Q: What is the target?

A: The delta subunit of DNA polymerase III from Clostridioides. The site is a largely helical surface with adjoining loops, mixing hydrophobic patches with polar and charged side chains.

Q: Here is the target sequence: MKSKLLITNNYYSVKKEIEVLEKALNFKDINIEKITTKIDINDLISRIEIMPIVDSFRVLIIDINKYSSKELNVITKAISISRTCIVLSIYYTKDIFDKGDKTIVKIFQDSKIEIKKYLTIVKSEVEKILLYHNLNLNPNIFINSDNMDVVLNDIKKISSLDNNFKNYEEYLSESFNKNTFDLIDAIESKDITKAIELYKTISKTSNIIGINLTLLNHFNLMRQIQSIPKNIRNILYEREKSVKGKANYIHEFRLKILEDKAKRSTLDLEFTVNELLENDLNKNKINLEKSIVKIILRGEKIKCHY

And the starting 64-residue minibinder: NRALAKLLREQNQLYLDTMKAIIREKRESGDDSDEAEAAFKAKKSENYAEHKVVQQAIIDRMEQ

Here is the predicted structure of the unmutated complex.
């Protein structure tokens, strides 16, 4: 058991590291201390020096985000000298591309403290969480989530649904929906290669009927916006007091984004909506890949060399 | 005004419902002939054209 620096974007990985240390203690309630706020450095050093009670080591868990480099030099020296305290130092960052502070990493390396990074989704951990909740879902659904905390929360939301959850996509985080929005953007830009690559990736983890419905709803809304003057749209899509959940409400920022897309669109939106509507009514014979190609090529001059 | 906005929403829904009916009728007929396909396309085009006329009439009224 050695002191460590954890560079992480999630609490799940911190909890897992703490659990490993807890299992090695007989009296964890008195030999584990958490310090989540910045305290005086001399006080912190004194806490590192406290002898364990009955157990052979004590665990100190500290959040280091608010300590200066000078302070961390003093702290890491105290950590490296201690033979009876295992210090778990936690550097929280939101950015999965976080460079880490080079100074912080160097300070801990110079004191020979092990550094672990928990900034990515671990598929095997996702599988364990799914099994615990008795969910038979493909773990790849969650690989594009921001962090393990998001994965855990989304799985908990899904597991609490009482009925058939054909619409579980509505409860997934923004990261899952990003791939579907990327597909929409590829279709709107008429990039066949990218659209087919994205469709094939998404179709491995998502129901084709659900993908088709998402595309249909999006392009039908663009079709309406394209034919309705701006002053009328504000009345048309406002929240109605008496029709909760069934109103045509669109938040003003989303509406502005859709208006810009509809203005720039070169798709034949009537053809697009009709193609996707036929798919929705003929659910047993959907070929959405072919439909995507037809939508992108509609109105383009296609040179047939036959 | 809000009464005309309700009619516009209803017209937008009527367009989709009519299009669904046209598609169901074609599918239930089981007729895959070139004549049936041409008639199907013509019905879809007619529904869209009628929708645009009615939609524009409502929009014109709202802008008065």
């Amino acid at each position: 058991m050695k002191s460590k620096l954890l560079i992480t974007n999630n609490y799940y990985s911190v909890k897992k590291e703490i659990e490993v240390l807890e299992k090695a203690l007989n009296f964890k309630d008195i030999n584990i201390e958490k310090i989540t706020t910045k305290i005086d450095i001399n006080d912190l050093i004194s806490r590192i020096e406290i002898m364990p009670i009955v157990d052979s080591f004590r665990v100190l868990i500290i959040d280091i985000n608010k300590y200066s480099s000078k302070e961390l030099n003093v702290i890491t020296k105290a950590i490296s000298i201690s033979r009876t305290c295992i210090v778990l130092s936690i550097y929280y960052t939101k950015d999965i591309f976080d460079k880490g502070d080079k100074t912080i990493v160097k300070i801990f390396q110079d004191s020979k403290i092990e550094i672990k990074k928990y900034l990515t989704i671990v598929k095997s951990e996702v599988e364990k969480i799914l099994l615990y909740h008795n969910l038979n879902l493909n773990p790849n659904i969650f690989i594009n989530s921001d962090n393990m905390d998001v994965v855990l929360n989304d799985i908990k939301k899904i597991s609490s649904l009482d009925n058939n959850f054909k619409n579980y996509e509505e409860y997934l985080s923004e990261s899952f929906n990003k791939n579907t929005f990327d597909l929409i953007d590829a279709i709107e830009s008429k990039d066949i290669t990218k659209a087919i690559e994205l469709y094939k990736t998404i179709s491995k983890t998502s129901n084709i009927i659900g993908i088709n419905l998402t595309l249909l709803n999006h392009f039908n809304l663009m079709r309406q916006i394209q034919s309705i003057p701006k002053n009328i749209r504000n009345i048309l899509y406002e929240r109605e007091k008496s029709v909760k959940g069934k109103a045509n409400y669109i938040h003003e920022f989303r509406l502005k984004i859709l208006e810009d897309k509809a203005k720039r669109s070169t798709l034949d939106l009537e053809f697009t909506v009709n193609e996707l509507l036929e798919n929705d009514l003929n659910k047993n014979k959907i070929n959405l890949e072919k439909s995507i190609v037809k939508i992108i090529l509609r109105g383009e001059k296609i040179k047939c060399h036959y | 005004n809000r009464a005309l906005a309700k009619l516009l929403r209803e017209q937008n829904q009527l367009y989709l419902d009519t299009m669904k009916a046209i598609i169901r009728e074609k599918r239930e007929s089981g007729d895959d002939s070139d004549e049936a396909e041409a008639a199907f396309k013509a019905k879809k085009s007619e529904n869209y054209a009628e929708h645009k006329v009615v939609q524009q009439a409502i929009i014109d009224r709202m802008e008065q």

How do they meet?

A: Binder helix 1 runs from target E238 and E240, past R223 and Q224, to L277 and L281. Helix 2 reaches target E270, S227 and I232. All structures and changes in binding discussed here are computed, not measured.

Q: So if I introduce L8→P/K20→M, does binding go down?

A: Yes, predicted binding drops sharply. Binder L8 rests against target I228 and L236, and K20 against L277 and L281, but the variant cannot be placed reliably. Proline plausibly disrupts helix 1, though the substitutions aren't separated. The starting design remains the parent, meaning the best so far.

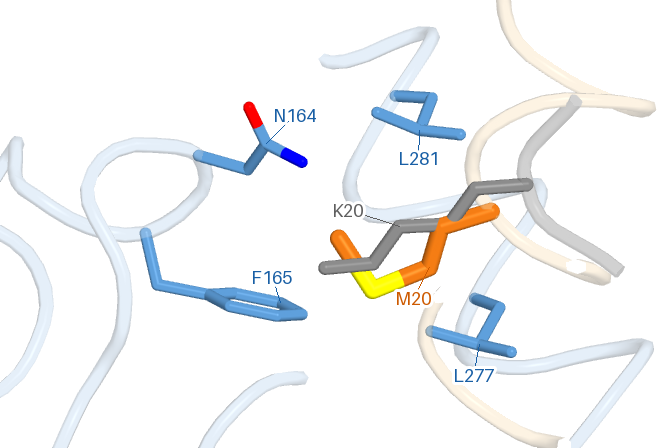
K20→M, with the old side chain gray, the new one orange, and target N164, F165, L277 and L281 blue. The close-ups each come from a single predicted structure, whose polar contacts are dashed; some don't hold up in repeat predictions, and the text doesn't count them.

Q: Assuming the R9→N variant were built, would it beat the parent?

A: Probably not; they're predicted to be even, so R9 stays. Arginine forms a salt bridge with target E240 and hydrogen bonds to the I235 and L236 backbone. Asparagine keeps only a contact with N248, suggesting those bonds add little net benefit.

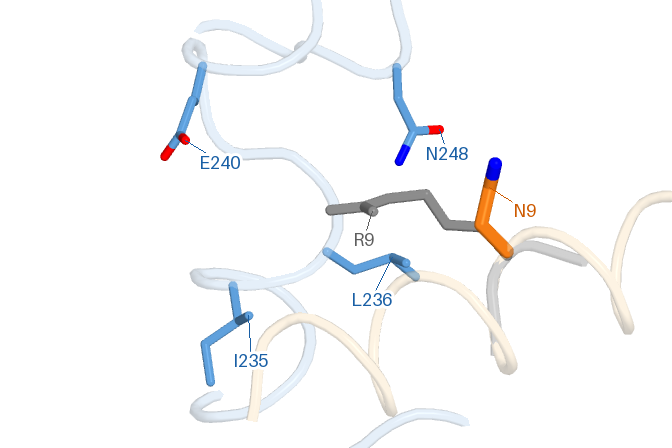
R9→N beside target I235, L236, E240 and N248.

Q: Relative to the parent, is Y48→W a tighter or a looser binder?

A: Tighter, by prediction, and it becomes the parent. On helix 2, tyrosine touches target E270, while tryptophan also reaches R223. Binder Y15 gains a hydrogen bond to target N274 too. The broader ring probably covers those long side chains better.

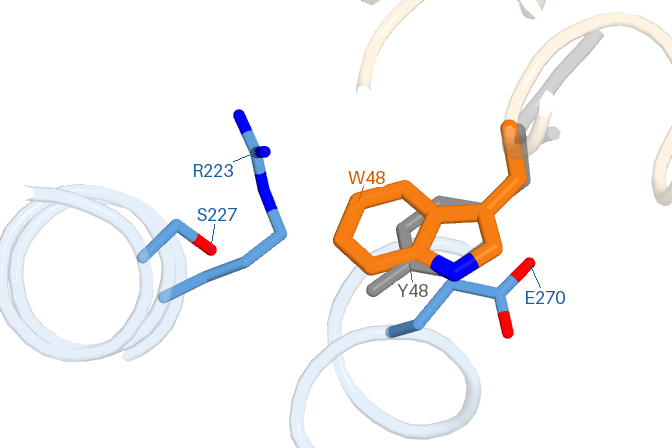
Y48→W with target R223, S227 and E270.

Q: If I introduce R9→W, does binding go down?

A: Yes, it is predicted to drop, so R9 stays. Tryptophan still touches target L236 and N248 but loses the backbone hydrogen bond and E240 salt bridge, while binder E63 leaves target I232. Since asparagine does without those bonds, awkward bulk is the likelier cause.

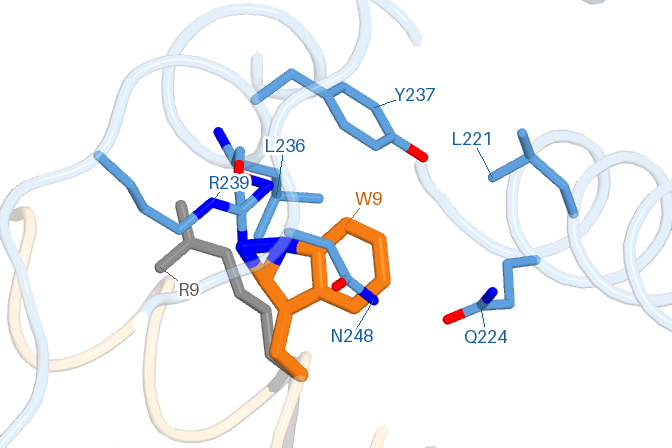
R9→W, with the old binder overlaid on the new pose, among target residues including L236, Y237 and N248.

Q: Would an R24→M variant outdo the parent?

A: Probably not; their modelled binding is even, and R24 remains. Either side chain on helix 1 leans against target L281, so methionine apparently adds nothing.

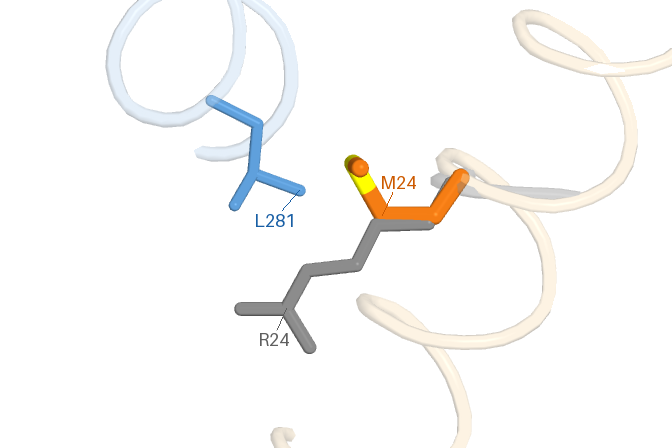
R24→M next to target L281.

Q: Is N12→D tighter or looser than the parent?

A: Tighter in the prediction, and it is carried forward. On helix 1, asparagine simply rests against target Q224. Aspartate keeps that contact, hydrogen bonds to Q224 and forms a salt bridge with R223. That pairing seems to outweigh the contacts lost between binder L16 and target N220, and between binder I59 and E63 and target I232.

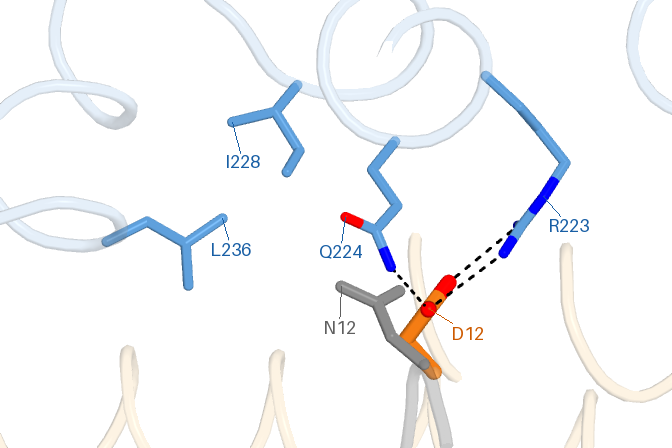
N12→D with target R223, Q224, I228 and L236.

Q: So if I introduce R27→K, does binding go down?

A: No, predicted binding holds steady, and R27 is retained. In this parent, the helix 1 arginine touches target N282. Lysine does too, and adds a hydrogen bond to the L281 backbone without evident benefit.

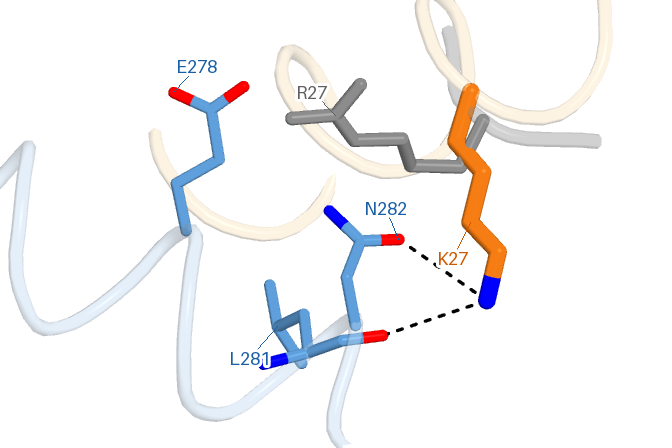
R27→K near target E278, L281 and N282.

Q: Assuming Q13→W were built, would it beat the parent?

A: Probably not; it is expected to fall short, so Q13 stays. This helix 1 glutamine has no consistent partner, whereas tryptophan reaches target K246. The added contact doesn't explain the decline.

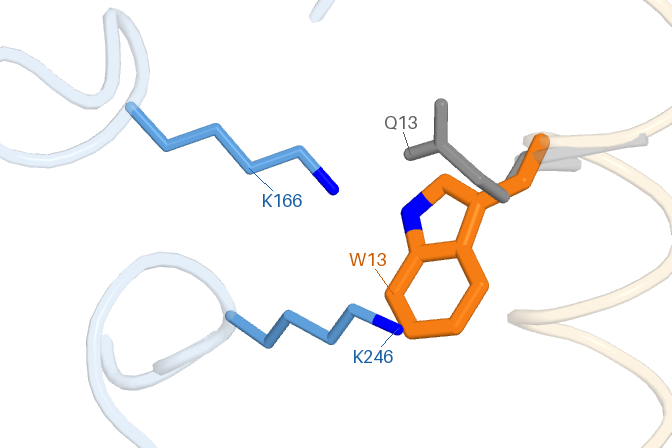
Q13→W with target K166 and K246.

Q: Relative to the parent, is K20→R tighter or looser?

A: Looser, as modelled, so K20 stays. Both residues lie against target L277 and L281, and binder I59 regains target I232, leaving no clear reason for the loss.

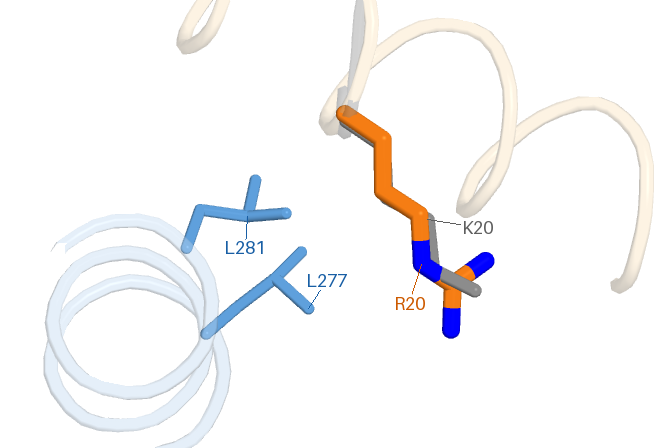
K20→R beside target L277 and L281.

Q: If I introduce R9→E/I23→V, does binding go down?

A: Yes, computed binding falls steeply, and neither helix 1 substitution is kept. Glutamate still touches target L236 and hydrogen bonds to N248, but loses the L236 backbone bond and E240 salt bridge. Valine keeps isoleucine's contacts with target E278 and L281 but loses L277. Repulsion from E240 and thinner hydrophobic packing could both contribute.

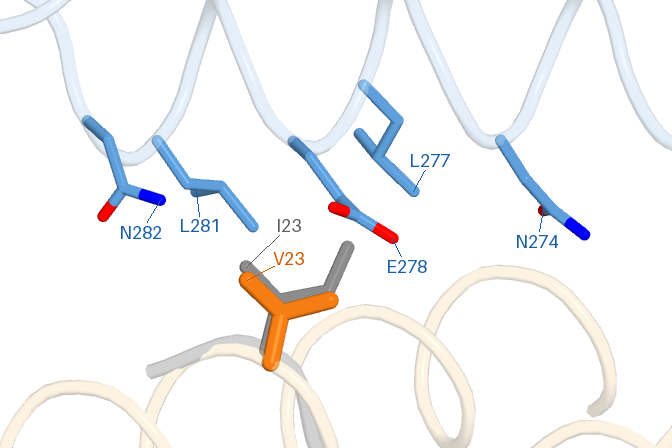
I23→V among target N274, L277, E278, L281 and N282.

Q: Would an A5→S/F40→S variant beat the parent?

A: Probably not; it is predicted to bind more weakly, so the parent stands. A5 on helix 1 sits against target I235, whereas serine only grazes I235 and L236. F40 on helix 2 meets target E278, whereas serine finds no lasting partner. Lost packing at either position may be responsible.

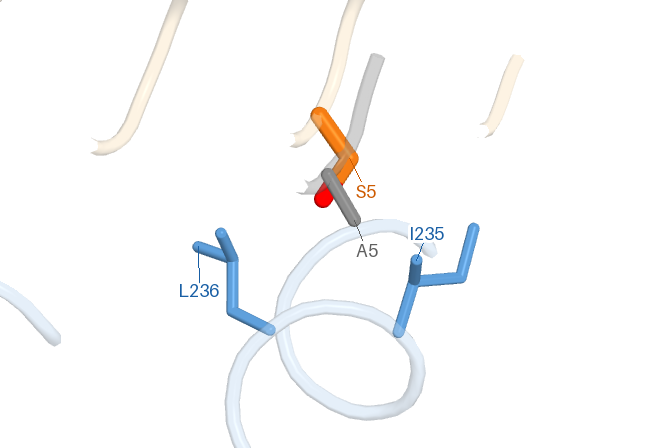
A5→S beside target I235 and L236.

Q: Is M62→R tighter or looser than the parent?

A: Neither; predicted affinity matches, and M62 stays. Both contact target I232 from helix 2, with arginine's hydrocarbon stem perhaps standing in for methionine.

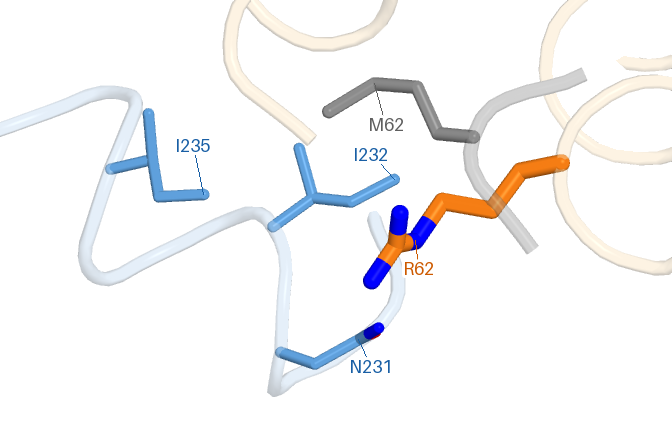
M62→R with target N231, I232 and I235.

Q: So if I introduce M19→V/Q55→M, does binding go down?

A: No, predicted binding goes up, making this the parent. On helix 1, valine preserves the contacts with target N274 and L277. On helix 2, methionine settles against target S227, which glutamine only brushes. Binder K44 also gains a contact with target N274. Packing may be snugger, but neither substitution can be credited alone.

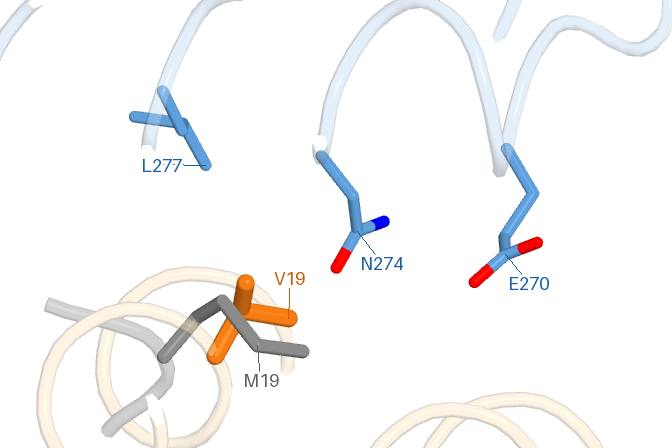
M19→V near target E270, N274 and L277.

Q: Assuming K20→R were built on this parent, would it bind better?

A: Probably not; they're predicted to be even, so K20 remains. Both again touch target L277 and L281. The contacts don't explain why the earlier penalty disappears, but arginine helps in neither background.

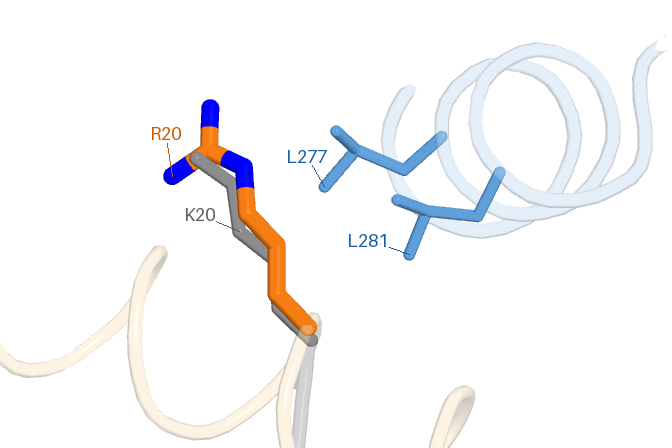
K20→R with target L277 and L281.

Q: Which design is best overall?

A: The one carrying N12→D/M19→V/Y48→W/Q55→M, predicted to bind far better than the start, with a confidently modelled interface. Its sequence is: NRALAKLLREQDQLYLDTVKAIIREKRESGDDSDEAEAAFKAKKSENWAEHKVVMQAIIDRMEQ

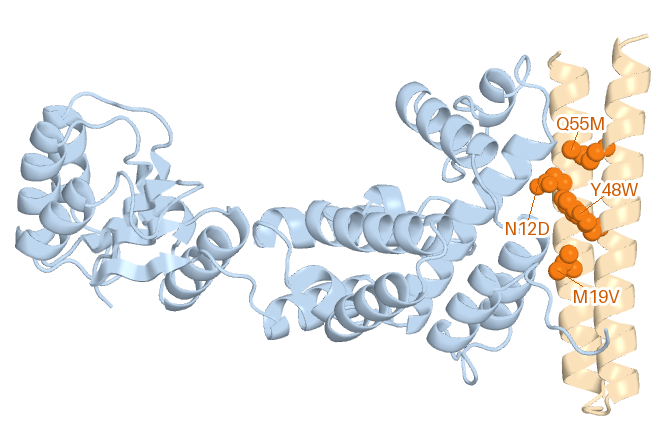
The whole final complex, with the target pale blue, the binder pale orange and side chains differing from the start as orange spheres.

Q: What does this target want from a binder?

A: The predictions favor aspartate at binder position 12, facing target R223 and Q224, and a broad aromatic at 48, spanning R223 and E270. They also favor V19 and M55, taken together. Binder Y15 links target R223 and N274, while V19, K20 and I23 cover the patch around target L277 and L281. Binder A5 and L8 supply nonpolar contacts around target I232, I235 and L236.

Binder position 9 accepts arginine or asparagine, and the substitutions at 24, 27 and 62 make little difference. The predictions argue against tryptophan at 9 or 13 and offer no reason for arginine at 20. On evidence from paired substitutions only, they also discourage proline within helix 1, an acid at 9, a smaller side chain at 23, and serines at 5 and 40.